Side-chain substitutions in a minibinder against a DUF2141 protein

Target, a DUF2141 domain-containing protein from Caulobacteraceae: MLKTLSLAVAMTLSATGAAAAELTLEFPEVGGGGQVSIAVFDNGEGWLRRTRPVWAETRAVGAGPIRVTRDLPPGAYAVMAYHDRNANGRLDTLPVGLPTEAYGFSNNSRGLFGPPAWRQAAFQLTGSGARQLIRLR

Starting minibinder, 80 residues: SEEEEEEIEARMRRLKRMHKVILKVKRRRAGDEEEEEEEEDEEEEEILEGLDDETLDELLEILDKIYIQLWFLLFIERNS

The predicted pose of the binder on its target:
Amino acid sequence: MLKTLSLAVAMTLSATGAAAAELTLEFPEVGGGGQVSIAVFDNGEGWLRRTRPVWAETRAVGAGPIRVTRDLPPGAYAVMAYHDRNANGRLDTLPVGLPTEAYGFSNNSRGLFGPPAWRQAAFQLTGSGARQLIRLR
Amino acid sequence: SEEEEEEIEARMRRLKRMHKVILKVKRRRAGDEEEEEEEEDEEEEEILEGLDDETLDELLEILDKIYIQLWFLLFIERNS
């Protein structure tokens, strides 16, 4: 069955040097309920176009900081996240007023206007892992 | 929907234009701009010239935040 190829975990275990590395994302000081939506990209085109994240996850806001982990191949990555306080994953109306939802990017990077460029947000995930503490503001 | 995306993109373009006008005002105050401005955006520039640098900086932050929120909204629309 071709579905046995979906056991790529077993194939990766047999490969030398194809180890996955642990990426840890931490979002301190999140409160007020709702959820945090997270997207991780492994290339600049996907970052720019907001397409095909390699890892996307939504976490409910609880009592403490949010911490998520994922095993990924070593390489360059960038993260974007936002705090959706109404927890529906969508803005039902276009804001005429000023939306106040917090957001953040890896390296706590900032663009001059708008989101940071890939090279500002990107970081290396090495075989020893990586950790990104991202403040949502 | 395609209509929502187009409206979001139009608002993003308008925010980017206003951000540029604010930067132009700030550069003129800092002595970076030597050329005489033509009439484009002159009404907005006149209003902005009446604001101090701290207020202009706050406006830049507000415009950036709104732009990024719309940027995330487009992400949601494209991946939902």

The binder's third helix lies across a largely hydrophobic patch formed by target strand residues A39, F41, M80, Y82, Y103 and F105. Target loops border the patch with R50, L91, E101 and the stretch from F113 to P115, and the binder's first helix also reaches target F113. All structures and binding effects here are predicted by a model, and none is an experimental finding.

Each variant carries substitutions in the binder and is compared with the baseline, the best design so far.

1. Problem: What does I66M/F75L/I76A do to the starting design? Solution: The predicted effect is neutral, so the baseline stays. Binder L75 keeps target A39, R50 and M80 but no longer reaches F41, and the short A76 gives up target Y82. Binder position 66 shifts from target L98 to G97 and P99, which may offset those losses.

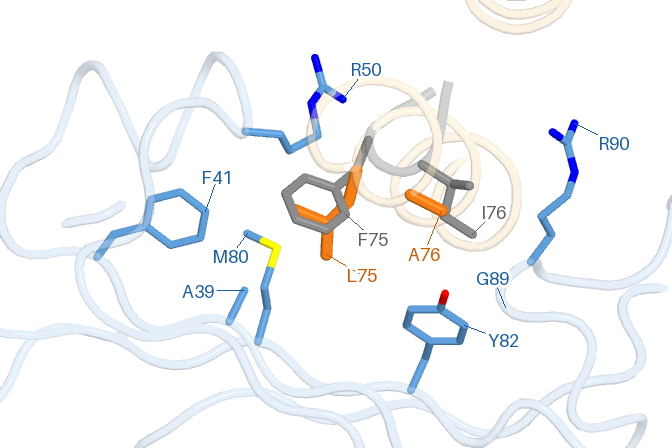
F75L/I76A near target F41, M80 and Y82, with old side chains in gray, new ones in orange and target residues in blue. The close-ups each come from a single predicted structure, whose polar contacts are dashed; the text counts only contacts that most of the models share.

2. Problem: How does K65R compare with the baseline? Solution: It is superior by the score and becomes the baseline. The lysine only grazes target Y103, whereas the arginine rests against that ring and hydrogen-bonds to the backbone of target E101 and R137. Since the charge is unchanged, the gain probably comes from the reach and multiple donors of the guanidinium group.

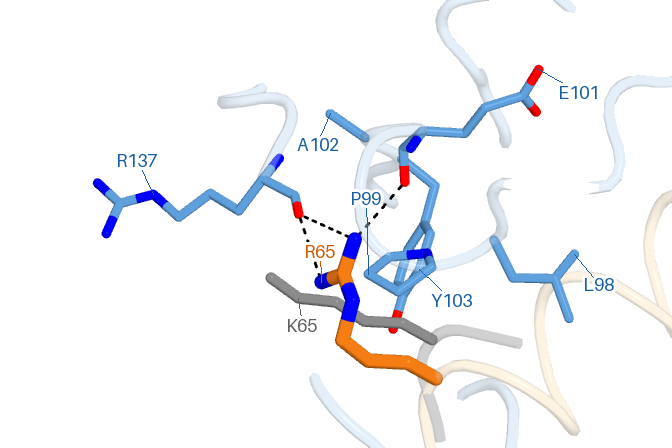
K65R with target E101, Y103 and R137.

3. Problem: What follows from R65L/I68V/W71F/N79R? Solution: The predicted effect is strongly negative, and the binder cannot be placed reliably. Leucine cannot make the side-chain hydrogen bonds of binder R65, and phenylalanine offers less surface than W71 to target R50, M80, F105 and P115. The missing bonds are a plausible cause, but no substitution is isolated.

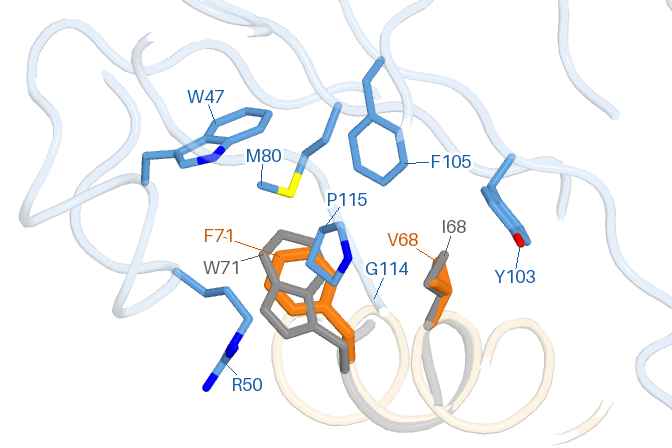
W71F/I68V with target R50, M80, F105 and P115.

4. Problem: How does H19R/Y67F/F72A fare? Solution: By the score it is far inferior, with no dependable model of the complex. In the baseline, binder F72 sits among target M80, A81, Y82, Y103 and F105. Alanine would probably leave that hydrophobic site unfilled, although the other substitutions, both beside target F113, may contribute.

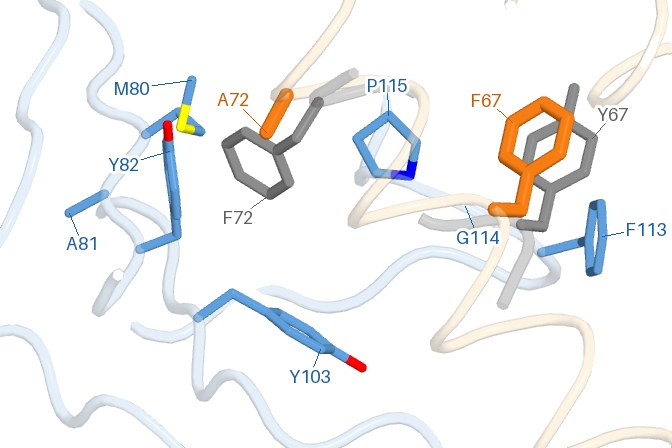
F72A/Y67F with target M80, Y82, Y103 and F113.

5. Problem: What is the effect of K16E/I68F/F72S/N79E? Solution: A large negative effect is predicted, and the binding geometry becomes uncertain. Binder I68 and F72 both lean on target Y103 and F105 in the baseline. A ring at 68 may crowd this surface while a small, polar serine at 72 leaves it uncovered. The added negative charges could also matter.

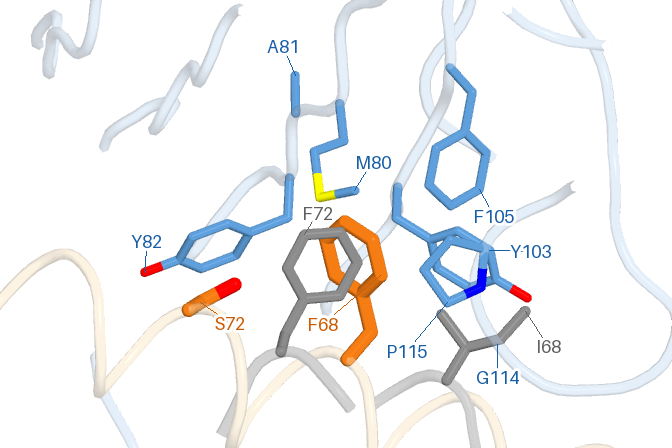
I68F/F72S with target Y82, Y103 and F105.

6. Problem: Where does E61Q/D64E/I68P/F72Y rank? Solution: It is far inferior by the score and yields no trustworthy arrangement on the target. Glutamine cannot keep the salt bridge from binder E61 to target R110, proline tends to break a helix, and tyrosine brings a hydroxyl into a hydrophobic site. Any of these could be responsible.

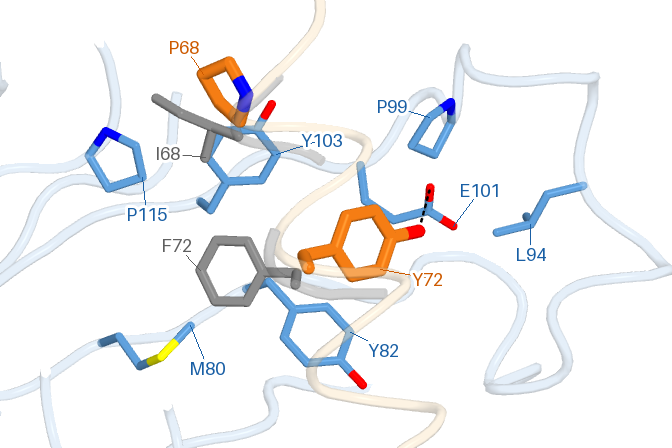
F72Y/I68P with target M80, Y82, Y103 and P115.

7. Problem: What does I68V do alone? Solution: The score is about level, and the baseline is retained. Valine touches the same target residues as isoleucine: Y103, F105, G114 and P115. Either beta-branched side chain seems to fit, so this substitution alone is unlikely to explain variant 3.

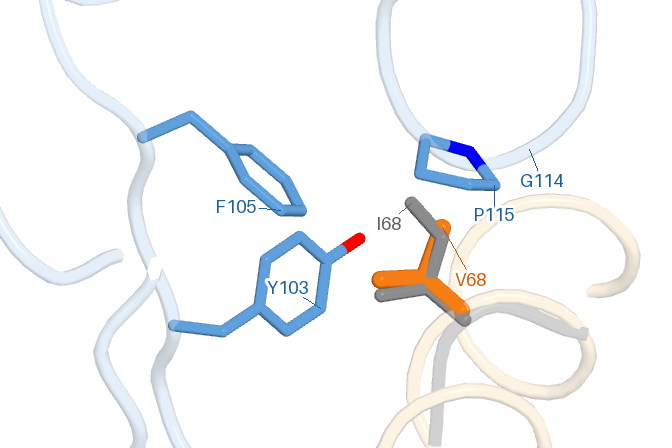
I68V with target Y103, F105, G114 and P115.

8. Problem: How does R65D/Y67I/F75W compare? Solution: Its predicted effect is strongly negative, leaving the binder's position unresolved. Aspartate cannot donate the hydrogen bonds that binder R65 makes, and it may be repelled by target E101. Tryptophan might also be too large for the space at target A39, F41 and M80, though these causes cannot be separated.

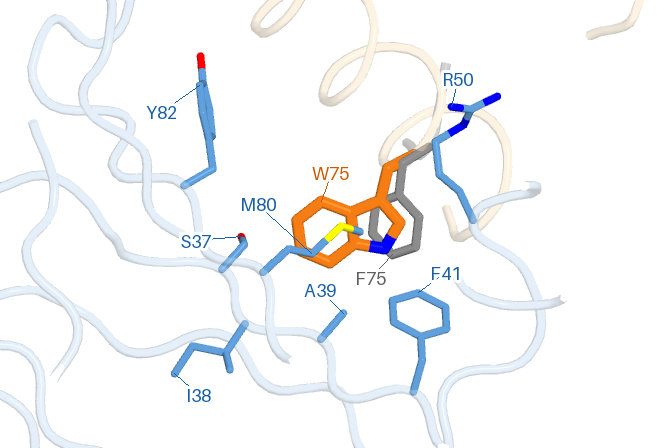
F75W with target A39, F41, R50 and M80.

9. Problem: What happens with I76Y? Solution: The predicted effect is negligible, and the variant is set aside. Isoleucine's hydrophobic contacts with target Y82 and L91 give way to a hydrogen bond from tyrosine to target S37, apparently an even trade.

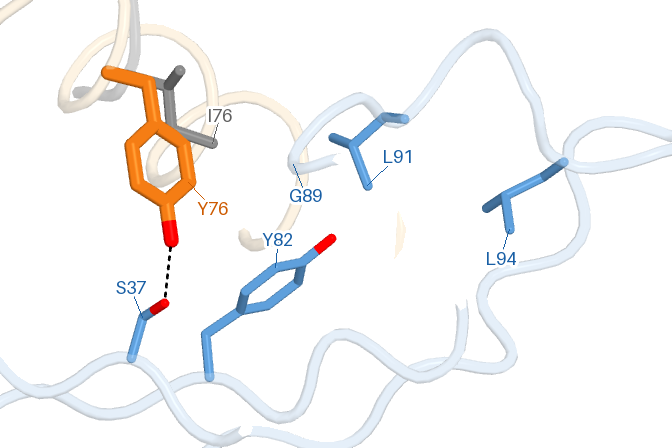
I76Y with target S37, Y82 and L91.

10. Problem: How does I68L/Q69S/I76V/E77D perform? Solution: The variant is far inferior by the score, and no credible complex emerges. Serine may be too short to keep the bond from binder Q69 to the backbone of target E101, while leucine changes the shape presented to target Y103 and F105. The baseline contacts do not fully explain so large a drop.

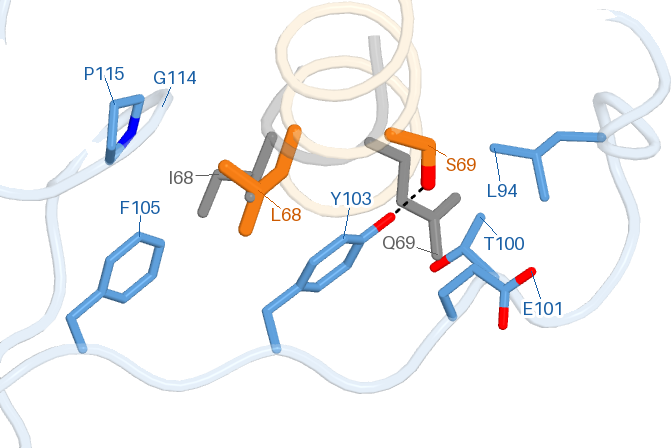
I68L/Q69S with target E101, Y103 and F105.

11. Problem: What results from I66M/Y67Q/I68V/Q69M? Solution: The predicted effect is positive, and all four substitutions join K65R in the baseline. Binder M69 exchanges a hydrogen bond to the target backbone for packing against target L91, P99, E101 and Y103. Binder M66 reaches target P99, while Q67 keeps target F113 and G114 but releases P115. The flexible methionines plausibly help by covering nonpolar surface, though neither is tested alone.

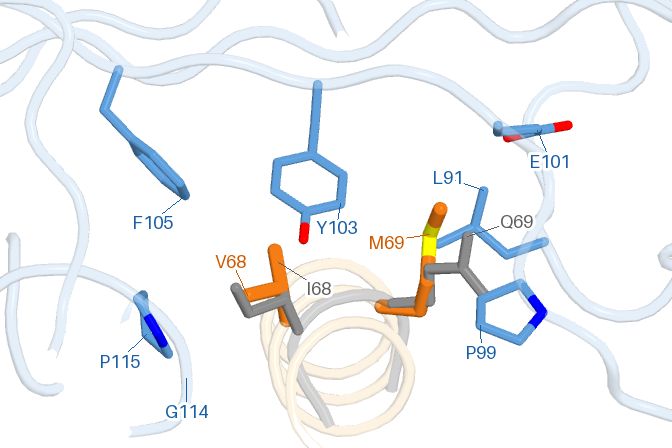
I68V/Q69M with target L91, P99, E101 and Y103.

12. Problem: How does M66E/Q67Y/I76A compare? Solution: It is inferior by the score and is dropped. Binder Y67 regains target P115, but position 66 moves from target P99 to V96, and A76 loses isoleucine's faint contacts around target Y82. A charged glutamate against a nonpolar loop is one possible cost.

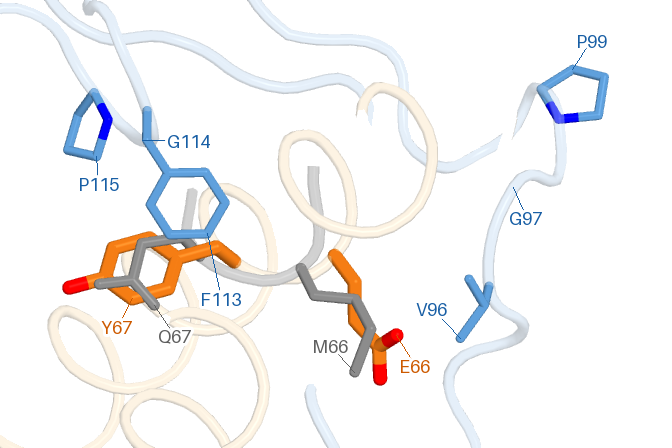
Q67Y/M66E with target V96, P99, F113 and P115.

13. Problem: What is the effect of R65F? Solution: The predicted effect is strongly negative. Phenylalanine still lies against target P99 and Y103, but the hydrogen bonds to the backbone of target E101 and R137 disappear. Binder E61 and D64 also lose their salt bridges to target R110, and binder M66 leaves target P99. This single substitution suggests that packing cannot replace a polar, positively charged tip here.

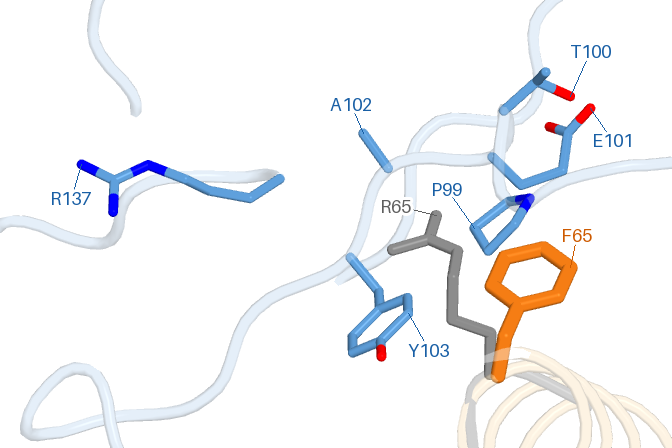
R65F with target P99, E101, Y103 and R137.

14. Problem: Where does H19F/L23M/W71S rank? Solution: Superior by the score, it becomes the baseline. Binder F19 meets target F113 as histidine did, and M23 makes no lasting contact. Binder S71 keeps target P115 but gives up W47, R50 and M80, and binder R78 no longer sits near the like-charged target R50. Better ring packing or less repulsion could explain the gain, but the contacts do not settle it.

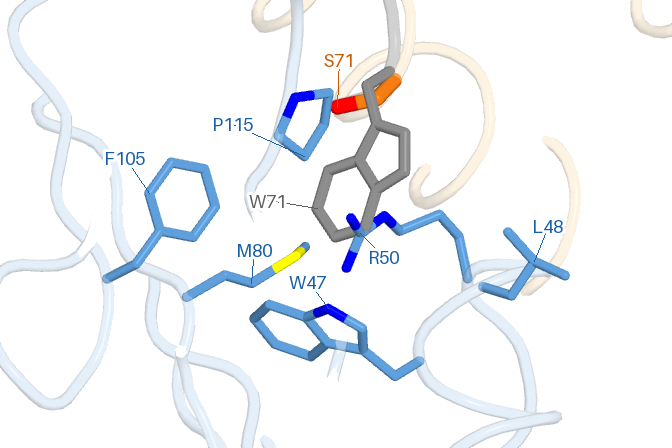
W71S with target W47, R50, M80 and P115.

15. Problem: What does D32E/D64S/F75L do? Solution: Little changes by the score, and the baseline stands. Binder S64 loses the salt bridge to target R110, L75 loses target A39 and M80, and binder position 32 stays out of contact. A new hydrogen bond from binder S71 to target R50 may partly compensate.

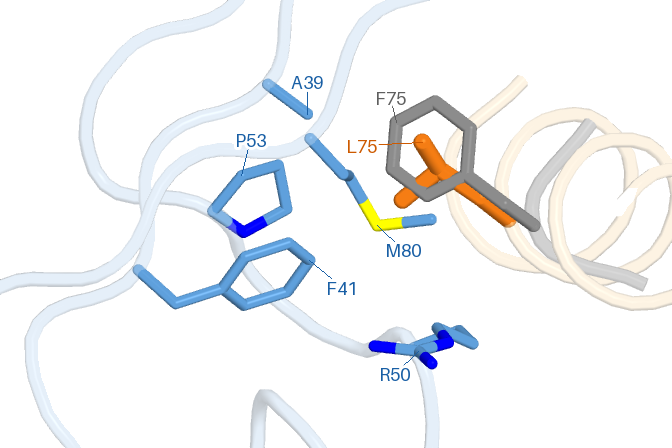
F75L with target A39, F41, R50 and M80.

16. Problem: How does D64S fare alone? Solution: The predicted effect is neutral, and it is not adopted. Serine keeps the contact with target F113 and the hydrogen bond to the backbone of target G114. The lost salt bridge to target R110 therefore appears dispensable.

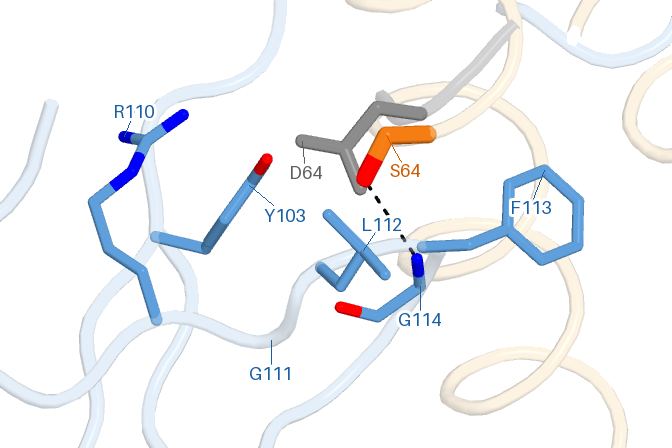
D64S with target R110, F113 and G114.

17. Problem: What follows from E37V/L73K/F75L? Solution: The variant roughly ties with the baseline, which remains. Binder K73 only brushes target L91, where leucine sat closely, and binder position 37 remains off the interface. Binder L75 holds target F41, R50 and P53 while losing A39 and M80, again suggesting that a smaller hydrophobic residue can serve here.

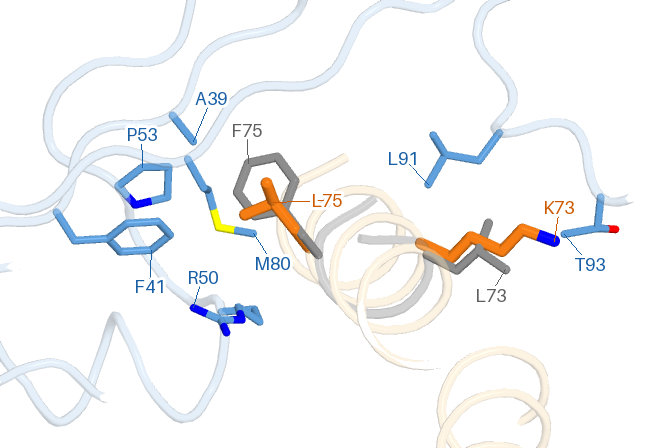
F75L/L73K with target F41, R50, P53 and L91.

18. Problem: How does R11E/I62F/L73V compare? Solution: No appreciable effect is predicted, so the baseline is kept. Binder position 11 loses target P95, F62 settles against target P99, and position 73 switches from target L91 to L94. These exchanges along the target loop may simply balance.

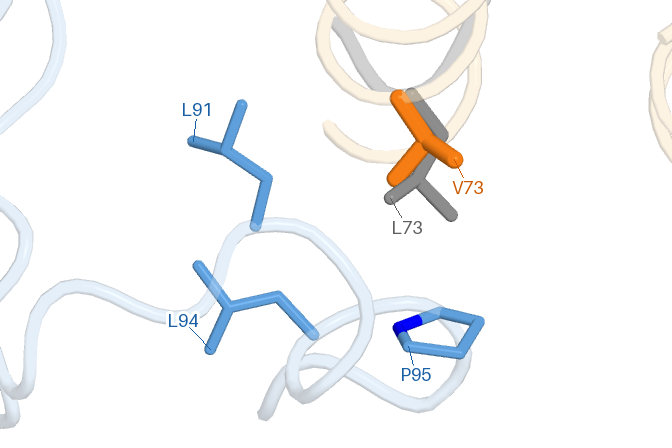
L73V with target L91, L94 and P95.

19. Problem: What results from K16F/F19Y/V68L? Solution: The predicted effect is negative, and the variant is discarded. Binder positions 16 and 19 still touch target F113, and L68 keeps all of valine's partners, so the contacts explain little. Binder M69 does lose target E101, which might mean that the larger leucine nudges the helix.

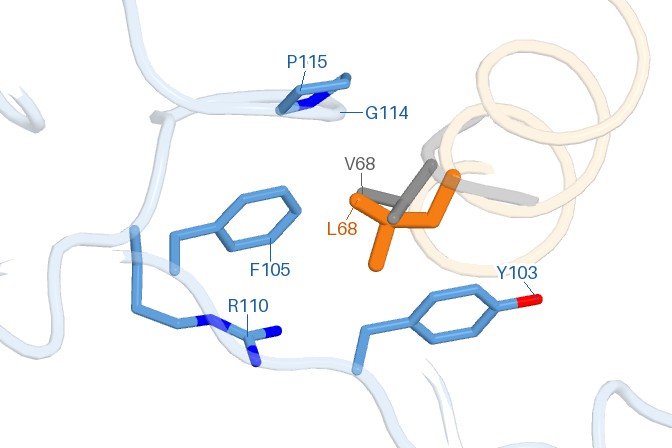
V68L with target Y103, F105, G114 and P115.

The best design overall is variant 14, which carries H19F/L23M/K65R/I66M/Y67Q/I68V/Q69M/W71S. It is far superior to the start by the score, and its interface is predicted with confidence.

Final sequence: SEEEEEEIEARMRRLKRMFKVIMKVKRRRAGDEEEEEEEEDEEEEEILEGLDDETLDELLEILDRMQVMLSFLLFIERNS

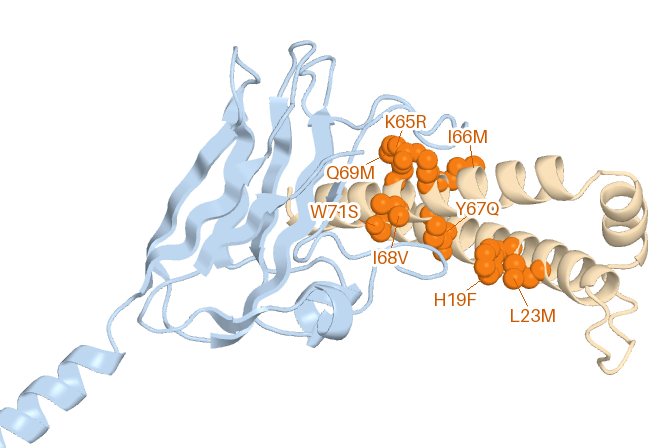
The whole final complex, with the target in pale blue, the binder in pale orange and side chains that differ from the start as orange spheres.

Against this target, the predictions favor a helix that combines hydrophobic packing with hydrogen bonds to the target backbone. The clearest preference is arginine at binder position 65, bonding to target E101 and R137. Lysine is inferior there, and phenylalanine far inferior.

The favored hydrophobic face of the binder has valine or isoleucine at 68 against target Y103 and F105, phenylalanine at 72 against target M80 and Y82, and phenylalanine or leucine at 75 near target R50. Methionine at binder positions 66 and 69, glutamine at 67, phenylalanine at 19 and serine at 71 are supported only in combinations. Binder position 64 accepts aspartate or serine, both bonding to target G114, while binder positions 73 and 76 tolerate some variety.

The predictions argue against replacing binder R65 with a hydrophobic or acidic residue. They also disfavor replacing binder F72 or putting leucine, phenylalanine or proline at 68, although these warnings, like the one about acidic residues, rest on variants with several substitutions.